Client: The target is Drosophila melanogaster large ribosomal subunit protein uL10m (mRpL10): RGKINIQRPKAPHYERARVVAVTQPKYPELPKAKSCFKTRAERTQQQQENPYNEIIAREVRNWLDHSRLVAFFHLSSITADDIFRVRVQLHKQNLHLKSYGSKIIEQAVKNTRYEAIVPLFHSNHCIVFSPDPEKTAALLRIVRRVPQMVLLGGIVEETMLSRNQLVAYAQMPGLHAVQAQLVQTLSQAPGHLIQQLQAHQNSFVQVLDVHAKNQMNEETPKST

The starting antibody Fv is: VH: EVQLVQSGAEVKKPGESLKISCKGSGYSFTSYWIGWVRQMPGKGLEWMGIIYPGDSDTEYSPSFQGQVTISADKSITTAYLQWSSLKASDTAMYYCARGYDIWGGYFDYWGQGTLVTVSS VL: DIVMTQTPLSSPVTLGQPASISCRSSQSLVYSDGNTYLSWLQQRPGQPPRLLIYEVSNRFSGVPDRFSGSGAGTDFTLKISRVEAEDVGVYYCMQATQFPYTFGGGTKVEIK

This is the structural model for those sequences.
């Protein structure tokens, strides 16, 4: 098992999406008389006295910054034994299953380009982190046997991908294979070098551009 | 072109061992599931199990768990179906098939089949 | 285990006329991701099976337009709009929503 990576801040700033404010019901009807009196002050004091939340938020930021693969799941009702088996299977593939409170995730991604993921954590959820984007296929095979984990989407190489884009990515040739092919071409003749490098760059950019366009279109909020 | 080429027909006696093969070509062998399907004479199709050759991840049908072994050798892009002790009831046509996507949920390309006959 | 039941067992059809094959599952084939992993296979006499339809209604590459799939939940249908001589064979539905994968019993389409 590898070490926890040392965190490096890579927090590009994004415009905040206000999708949550538009989609949530505005007027919950709740009888709150008894709970409001006593717990308000105690809740405020409890939150002020719990610096553990910032430590955990820092951990989440560290995982996000050092993971080349991040996958988000909705988690249905599942037994502790079953989730433990899944965690063990994922761990064997260098895939790290984590669960965090939604407030902690909000705090961790605040002022980052990942703020758009916050609405994903209003329901029961879990996250899988890995330094190895090549493990996307292994991740999807393992969770295929776990219907309680519903894939919502992910982040690969700092690019947000929808569920369908992540599945398509898992079946593509690995980036190492493309890079190795490029290096092999550069080792041949100088005259062929420029032409072949440009061809591989254009093909690679086209694939990434298609995935980025699909991600932008699918992340636009739509009533469906 | 994706091809799955299976080993030739086999005639065996009860109690003998057997290993039949399915060689995949024309695609990335380690990136797709390989499933095994039995068809008894004049009968329908029965799913026996699947393997992901990339890491030998394997799932068996409960009806075949412990009856057969599914394996793969990724260095020669070949999957195997193996019996340690054949029974007369193992007489059937055996197909290998490639899982269509990373989930293994559809069999898009099929081998030609291997007829196994087990009789005294 | 999900039991797949096909009807009819045999479907003799006049050339150029439609054929319809039904497949019913013992439980919903809708997976937790909202997708339905139901496929249809064709096995011509003396040949291995081949994929016709995946995810209920999507024709696989090279499959003629006369084949169409429909259905939801537990009830599925394969239709051949105009049966041709080459369509003779046995048709199977298969579910891959959960392990173990299971097939229907098969429906023989033949020319009368």
């Amino acid at each position: 098992r590898g070490k926890i990576n040392i965190q490096r801040p890579k927090a590009p700033h994004y415009e905040r999406a206000r999708v949550v404010a538009v989609t949530q019901p505005k007027y919950p009807e709740l009888p709150k008389a008894k709970s409001c009196f006593k717990t308000r002050a105690e809740r405020t004091q409890q939150q002020q006295e719990n610096p553990y939340n910032e430590i955990i938020a820092r951990e989440v930021r560290n995982w996000l910054d050092h993971s080349r693969l991040v996958a988000f799941f909705h988690l249905s009702s599942i037994t502790a034994d079953d989730i433990f088996r899944v965690r063990v299977q994922l761990h064997k593939q260098n895939l790290h299953l984590k669960s965090y409170g939604s407030k902690i995730i909000e705090q961790a991604v605040k002022n980052t380009r990942y703020e758009a993921i916050v609405p994903l954590f209003h329901s029961n959820h879990c996250i899988v982190f890995s330094p190895d984007p090549e493990k996307t296929a292994a991740l999807l095979r393992i969770v295929r046997r776990v219907p309680q984990m519903v894939l919502l989407g992910g982040i690969v190489e700092e690019t947000m991908l929808s569920r369908n884009q992540l599945v398509a990515y898992a079946q593509m040739p690995g980036l190492h294979a493309v890079q190795a092919q490029l290096v092999q071409t550069l080792s041949q003749a100088p005259g062929h070098l420029i032409q072949q490098l440009q061809a591989h760059q254009n093909s690679f950019v086209q694939v990434l551009d298609v995935h980025a366009k699909n991600q932008m279109n699918e992340e636009t909020p739509k009533s469906t | 072109e994706v091809q799955l080429v299976q080993s030739g027909a086999e005639v065996k006696k009860p109690g003998e061992s057997l290993k039949i093969s399915c060689k995949g070509s024309g695609y990335s062998f380690t990136s797709y599931w390989i499933g095994w399907v039995r068809q008894m004479p004049g009968k329908g199709l029965e799913w026996m199990g699947i393997i992901y050759p990339g890491d030998s991840d394997t799932e068996y049908s409960p009806s075949f768990q412990g009856q057969v072994t599914i394996s793969a050798d990724k260095s020669i892009t070949t999957a195997y179906l193996q019996w340690s002790s054949l029974k007369a009831s193992d007489t059937a046509m055996y197909y290998c098939a490639r899982g269509y996507d990373i989930w293994g949920g559809y069999f898009d390309y099929w081998g030609q089949g291997t007829l196994v006959t087990v009789s005294s | 285990d999900i039991v797949m039941t096909q009807t009819p067992l045999s479907s003799p059809v006049t050339l150029g006329q439609p054929a319809s094959i039904s497949c019913r599952s013992s439980q919903s084939l809708v997976y937790s991701d909202g997708n339905t992993y139901l496929s249809w296979l064709q096995q011509r006499p003396g040949q291995p099976p081949r994929l016709l339809i995946y995810e209920v209604s999507n024709r696989f590459s090279g499959v003629p337009d006369r084949f169409s799939g429909s259905g939801a939940g537990t009830d599925f249908t394969l239709k051949i709009s105009r049966v041709e001589a080459e369509d003779v064979g046995v048709y199977y539905c298969m579910q891959a929503t959960q392990f173990p994968y299971t097939f229907g019993g098969g429906t023989k389409v033949e020319i009368k």

Where does it sit?

Consultant: On a largely helical, arginine-rich patch. I label antibody residues VH or VL, numbered sequentially along each chain; unlabelled residues are the target's. VH W33 and Y52 lie against R141, while VH D55, D57 and E59 form salt bridges across R141 and R145. VH I102 touches A137, L140 and Q171. VH W103 rests on R144, which hydrogen-bonds to the backbone of VL A96 and T97. VL Y31 and S32 meet P147, and VL D33 pairs with R163. All structures and effects here are computed, not measured experimentally.

Client: Step 1 changes VH I to L at position 102 and G to T at position 104. The isoleucine touches A137, L140 and Q171; the glycine has no steady contact. What happens?

Consultant: The design scores far above the start and becomes the parent, on which further substitutions are made. VH L102 keeps those neighbours and adds a backbone hydrogen bond to Q171, while VH T104 only grazes R144. The pose shifts, bringing VH W103 onto V143 and VL Y31 and Y37 onto R144. Replacing a flexible glycine may organize CDR-H3, though this step cannot separate the substitutions.

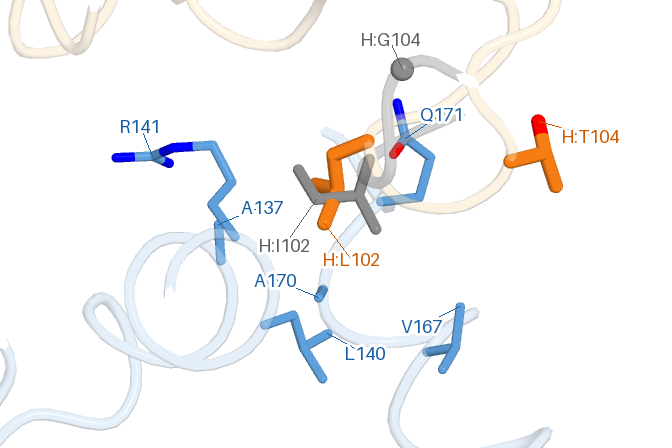
VH I to L at position 102 and G to T at position 104 near A137, L140 and Q171, with old side chains gray, new ones orange and target residues blue. Only one of the repeated predictions is pictured each time, with dashes for its possible hydrogen bonds; the text follows the consensus of the predictions, so the two can differ.

Client: Step 2 changes VH S to R at position 31, L to I at position 102 and G to P at position 105. The serine's backbone bonds to Q171, the leucine touches A137, L140 and Q171, and the glycine has no lasting partner.

Consultant: The combination is predicted to be neutral, so the parent stays. VH R31 pairs with E134 and bonds to the A170 backbone, VH I102 trades L140 for R141, and VH P105 makes no steady contact. The added bonds bring no evident net gain.

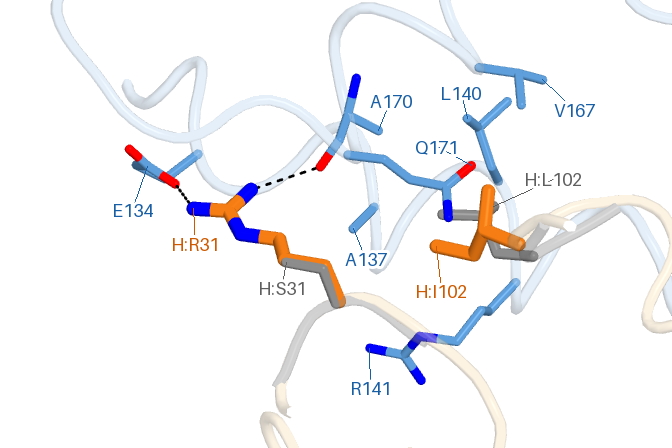
VH S to R at position 31 and L to I at position 102, with E134, L140, R141 and Q171.

Client: Step 3 combines VH I to E at position 50, VH L to I at position 102 and VL A to L at position 96. VH I50 has no steady contact, VH L102 sits as before, and the VL A96 backbone bonds to R144.

Consultant: It scores level with the parent and is set aside. VH E50 forms a salt bridge with R145 as VH D57 loses its own, suggesting one acid merely replaces another. VL L96 keeps the backbone bond, and VH I102 leans on R141 instead of Q171.

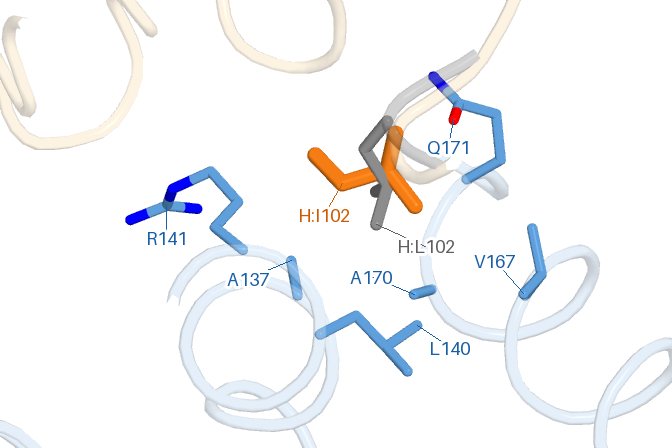
VH L to I at position 102, beside A137, L140, R141 and Q171.

Client: What about step 4, VH S to H at position 31, where the backbone bonds to Q171?

Consultant: This is predicted to impair binding and is dropped. The histidine settles against Q171 and P173, but the pose moves and VH L102 loses its L140 contact and its bond to Q171. Fitting the ring may pull CDR-H3 out of place.

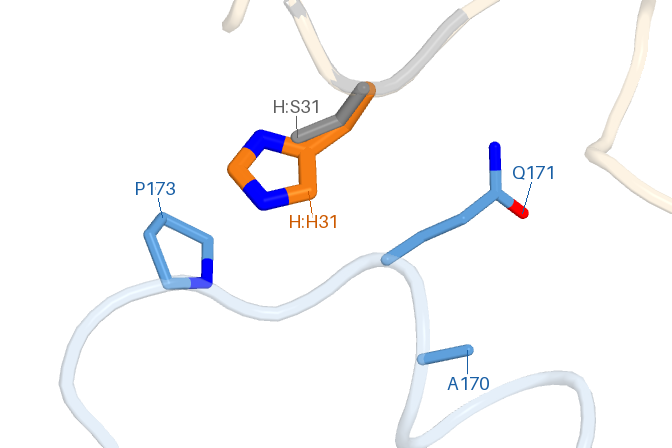
VH S to H at position 31, near A170, Q171 and P173.

Client: Step 5 changes VH Y to S at position 32 and L to I at position 102. The tyrosine brushes Q171; the leucine lies against A137, L140 and Q171.

Consultant: The modelled interface improves slightly, making this the parent. VH S32 still brushes Q171, and VH I102 keeps A137, L140 and the backbone bond to Q171. These contacts do not explain the gain, but leucine now looks unnecessary for the advance in step 1.

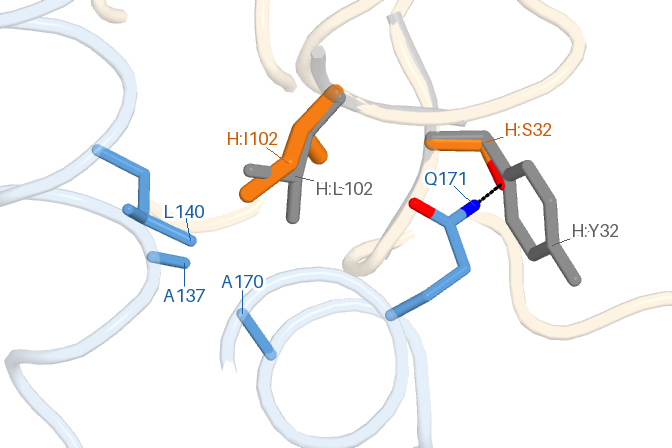
VH Y to S at position 32 and L to I at position 102, with A137, L140 and Q171.

Client: Step 6 changes VH S to Y at position 32 and D to E at position 55. The serine skims Q171, and the aspartate forms a salt bridge with R141.

Consultant: The effect is predicted to be neutral, and the parent stands. VH Y32 also skims Q171. The longer VH E55 touches R141 without the salt bridge, perhaps tolerated because VH D57 also pairs with that arginine.

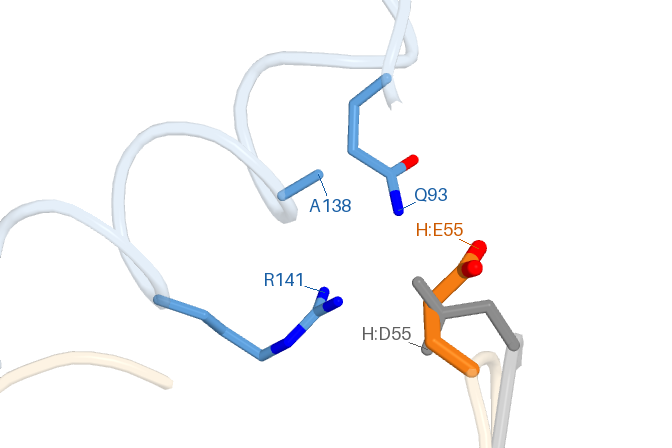
VH D to E at position 55, near Q93, A138 and R141.

Client: Step 7 changes VH S to Y at position 32 and D to E at position 101. The serine skims Q171, while the aspartate rests against it.

Consultant: This is predicted to destabilize the complex greatly and is discarded. VH Y32 meets Q171, but VH E101 only grazes V167 and Q171, VH I102 loses L140, and VL Y37 leaves R144. Since the tyrosine is tolerated elsewhere, the likelier cause is the longer acid disturbing CDR-H3.

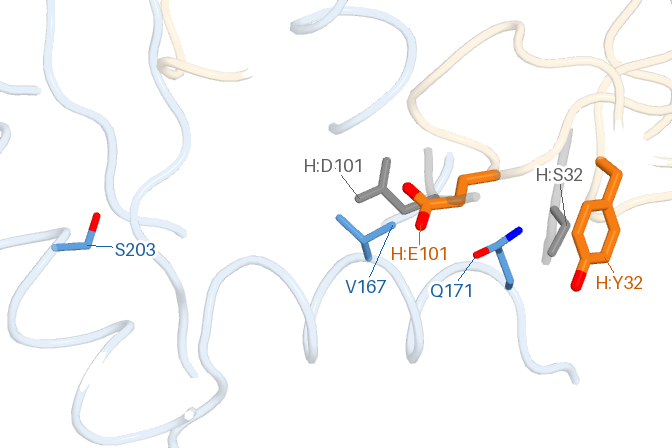
VH S to Y at position 32 and D to E at position 101, with V167 and Q171.

Client: Step 8 changes VH S to R at position 31, S to Y at position 32 and I to E at position 50. Both serines lightly touch Q171, the first also P173; the isoleucine has no steady partner.

Consultant: It scores alongside the parent, which stays. VH R31 pairs with E134, VH Y32 contacts Q171 and Q206, and VH E50 pairs with R145. Losses may offset this: VH D57 releases R145, VL D33 releases R163, and VH W103 leaves V167.

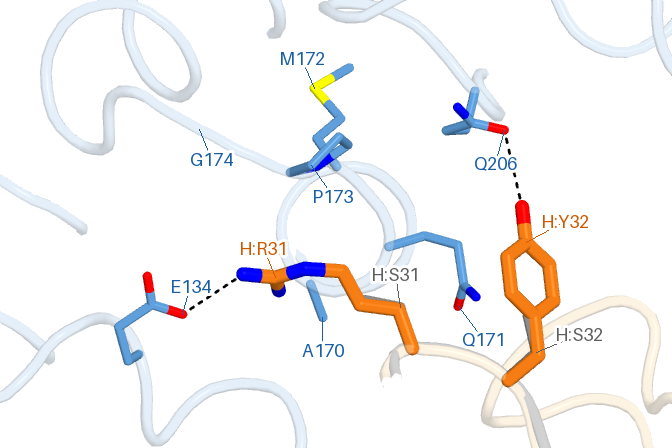
VH S to R at position 31 and S to Y at position 32, with E134, Q171, P173 and Q206.

Client: Step 9 combines VH S to R at position 31 and S to Y at position 32 with VL F to D at position 60. The serines skim Q171, and the phenylalanine has no steady contact.

Consultant: This is predicted to be slightly beneficial and becomes the parent. VH R31 pairs with E134 and bonds to A170 and Q171, VH Y32 rests on Q171, and VH W103 gains R163. VL D60 finds no partner, though its charge might suit this basic site. No substitution can be credited alone.

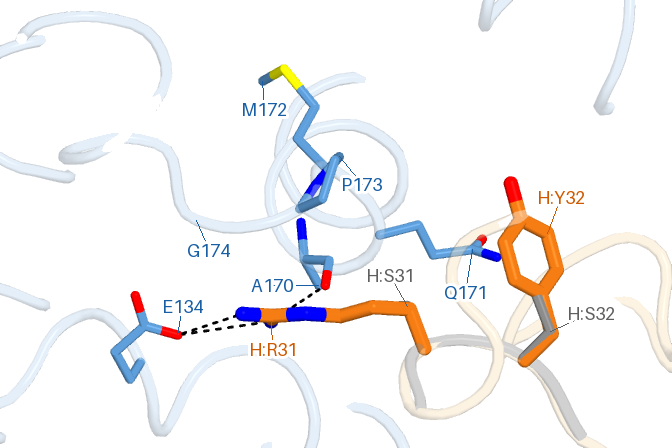
VH S to R at position 31 and S to Y at position 32, with E134, A170 and Q171.

Client: Step 10 changes VH R to S at position 31, VH G to S at position 54 and VL D to F at position 60. Only the arginine has steady contacts, with E134, A170 and Q171.

Consultant: The modelled interface holds level, and the parent is kept. VH S31 loses E134 and A170 but bonds to Q171, while the other new residues stay unengaged. The salt bridge appears dispensable.

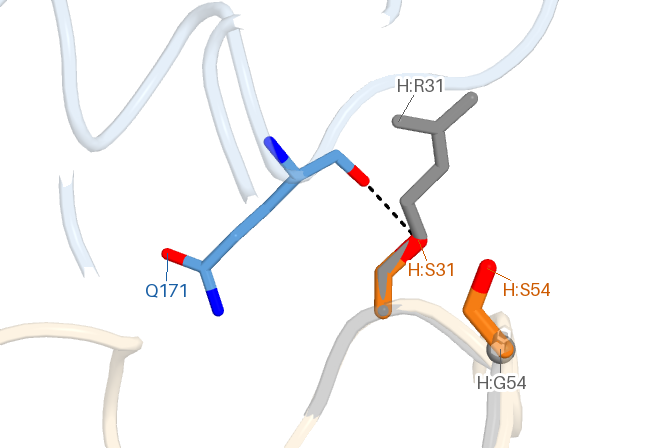
VH R to S at position 31 and G to S at position 54, with Q171.

Client: Step 11 changes VH R to S at position 31, VH T to S at position 104 and VL D to F at position 60. The threonine grazes R144; the others start as before.

Consultant: Again it is predicted to be neutral, leaving the parent in place. VH S31 holds Q171 and VH S104 grazes R144. This variant differs from the start only at VH position 104, yet matches a parent far above the start. Replacing that glycine therefore seems to supply most of the gain, plausibly through loop shape.

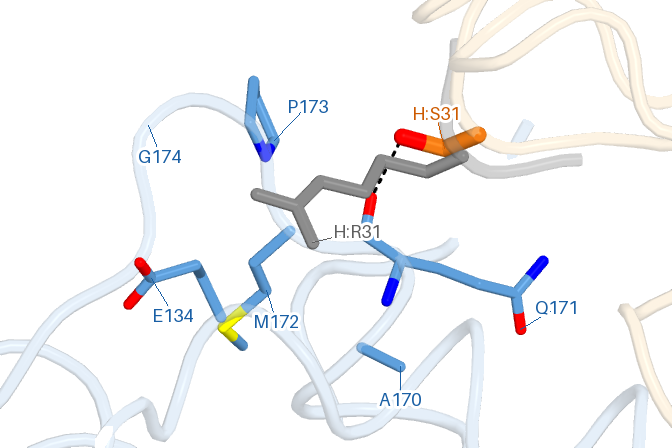
VH R to S at position 31, near E134, A170 and Q171.

Client: Step 12 changes VH S to T at position 28, VH R to S at position 31 and VL D to F at position 60. Only the arginine engages the target, at E134, A170 and Q171.

Consultant: It scores about the same and is not adopted. VH T28 brushes P173 and Q181, probably too lightly to matter, and VH S31 retains just the backbone bond to Q171.

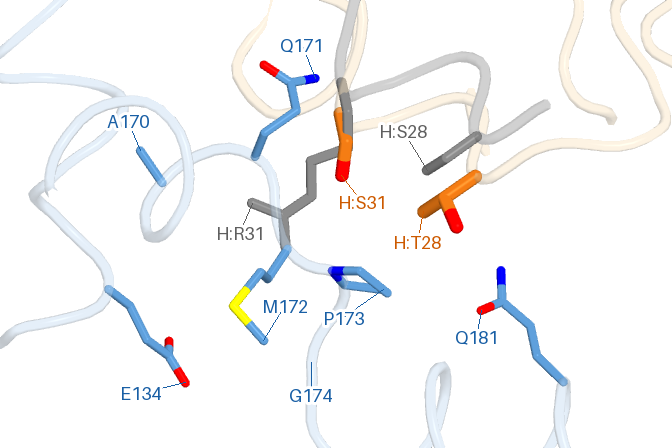
VH S to T at position 28 and R to S at position 31, with Q171, P173 and Q181.

Client: Step 13 changes VH R to S at position 31, VH E to D at position 59 and VL D to F at position 60. The glutamate pairs with R145; the others start as before.

Consultant: It scores slightly below the parent, which remains. VH S31 stays on Q171, and VH D59 still pairs with R145, but the pose shifts. The two reversions are tolerated in other combinations, so the shorter acid's reach may be responsible.

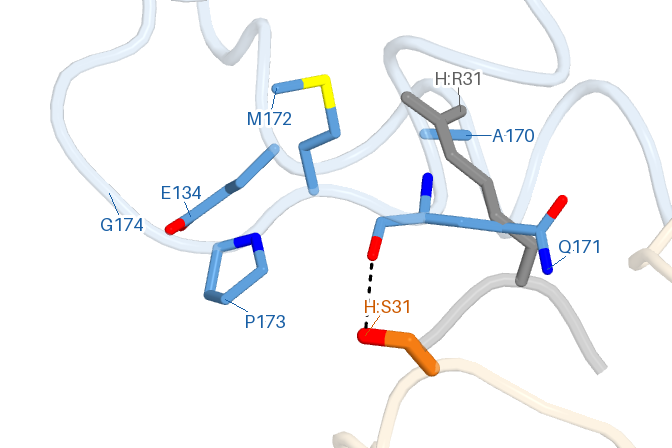
VH R to S at position 31, beside E134, Q171 and P173.

Client: Step 14 changes VH R to T at position 31 and VL D to F at position 60. The arginine holds E134, A170 and Q171; the aspartate has no steady partner.

Consultant: Predicted binding is essentially unchanged, so the parent stays. VH T31 lies against Q171 and bonds to its backbone, suggesting a small polar residue suffices.

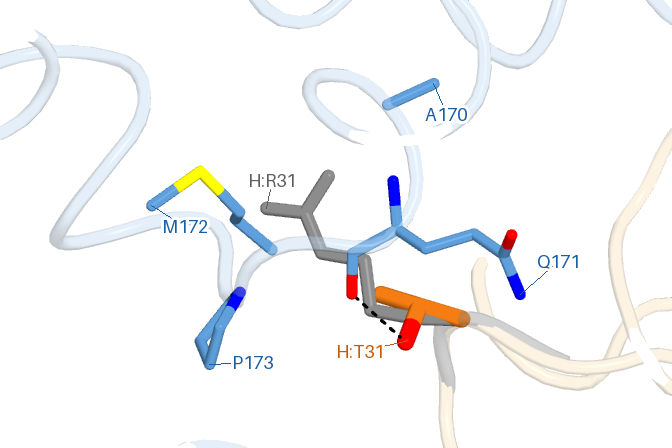
VH R to T at position 31, near A170, Q171 and P173.

Client: Which design is best overall?

Consultant: That of step 9, which scores far above the start and has a confidently predicted interface. It carries VH S to R at position 31, VH G to T at position 104 and VL F to D at position 60: VH: EVQLVQSGAEVKKPGESLKISCKGSGYSFTRYWIGWVRQMPGKGLEWMGIIYPGDSDTEYSPSFQGQVTISADKSITTAYLQWSSLKASDTAMYYCARGYDIWTGYFDYWGQGTLVTVSS VL: DIVMTQTPLSSPVTLGQPASISCRSSQSLVYSDGNTYLSWLQQRPGQPPRLLIYEVSNRDSGVPDRFSGSGAGTDFTLKISRVEAEDVGVYYCMQATQFPYTFGGGTKVEIK

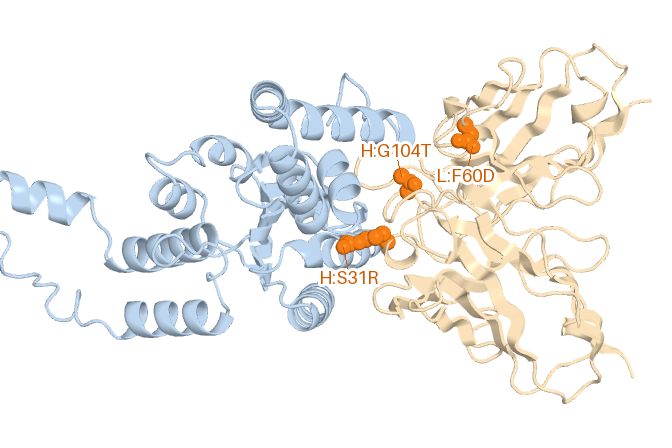
The final complex, with the target pale blue, the antibody pale orange and side chains differing from the start as orange spheres.

Client: What does this target want from a binder?

Consultant: The predictions favor a hydrophobic CDR-H3 centre flanked by acids. VH position 102 takes isoleucine or leucine against A137 and L140, beside VH W103, which spans L140, V143, R144, R163 and V167. The clearest preference is threonine or serine over glycine at VH position 104. VH D55, D57 and E59 and VL D33 meet the target's arginines, supported by aromatics at VH positions 33 and 52 and VL positions 31, 37 and 99, although those rings are never varied. VH position 31 accepts arginine, serine or threonine.

The predictions disfavor histidine at VH position 31, probably glutamate at VH position 101 and, more weakly, aspartate at VH position 59. Extra salt bridges offer little by themselves, so preserving the fit of CDR-H3 looks more valuable than adding contacts around it.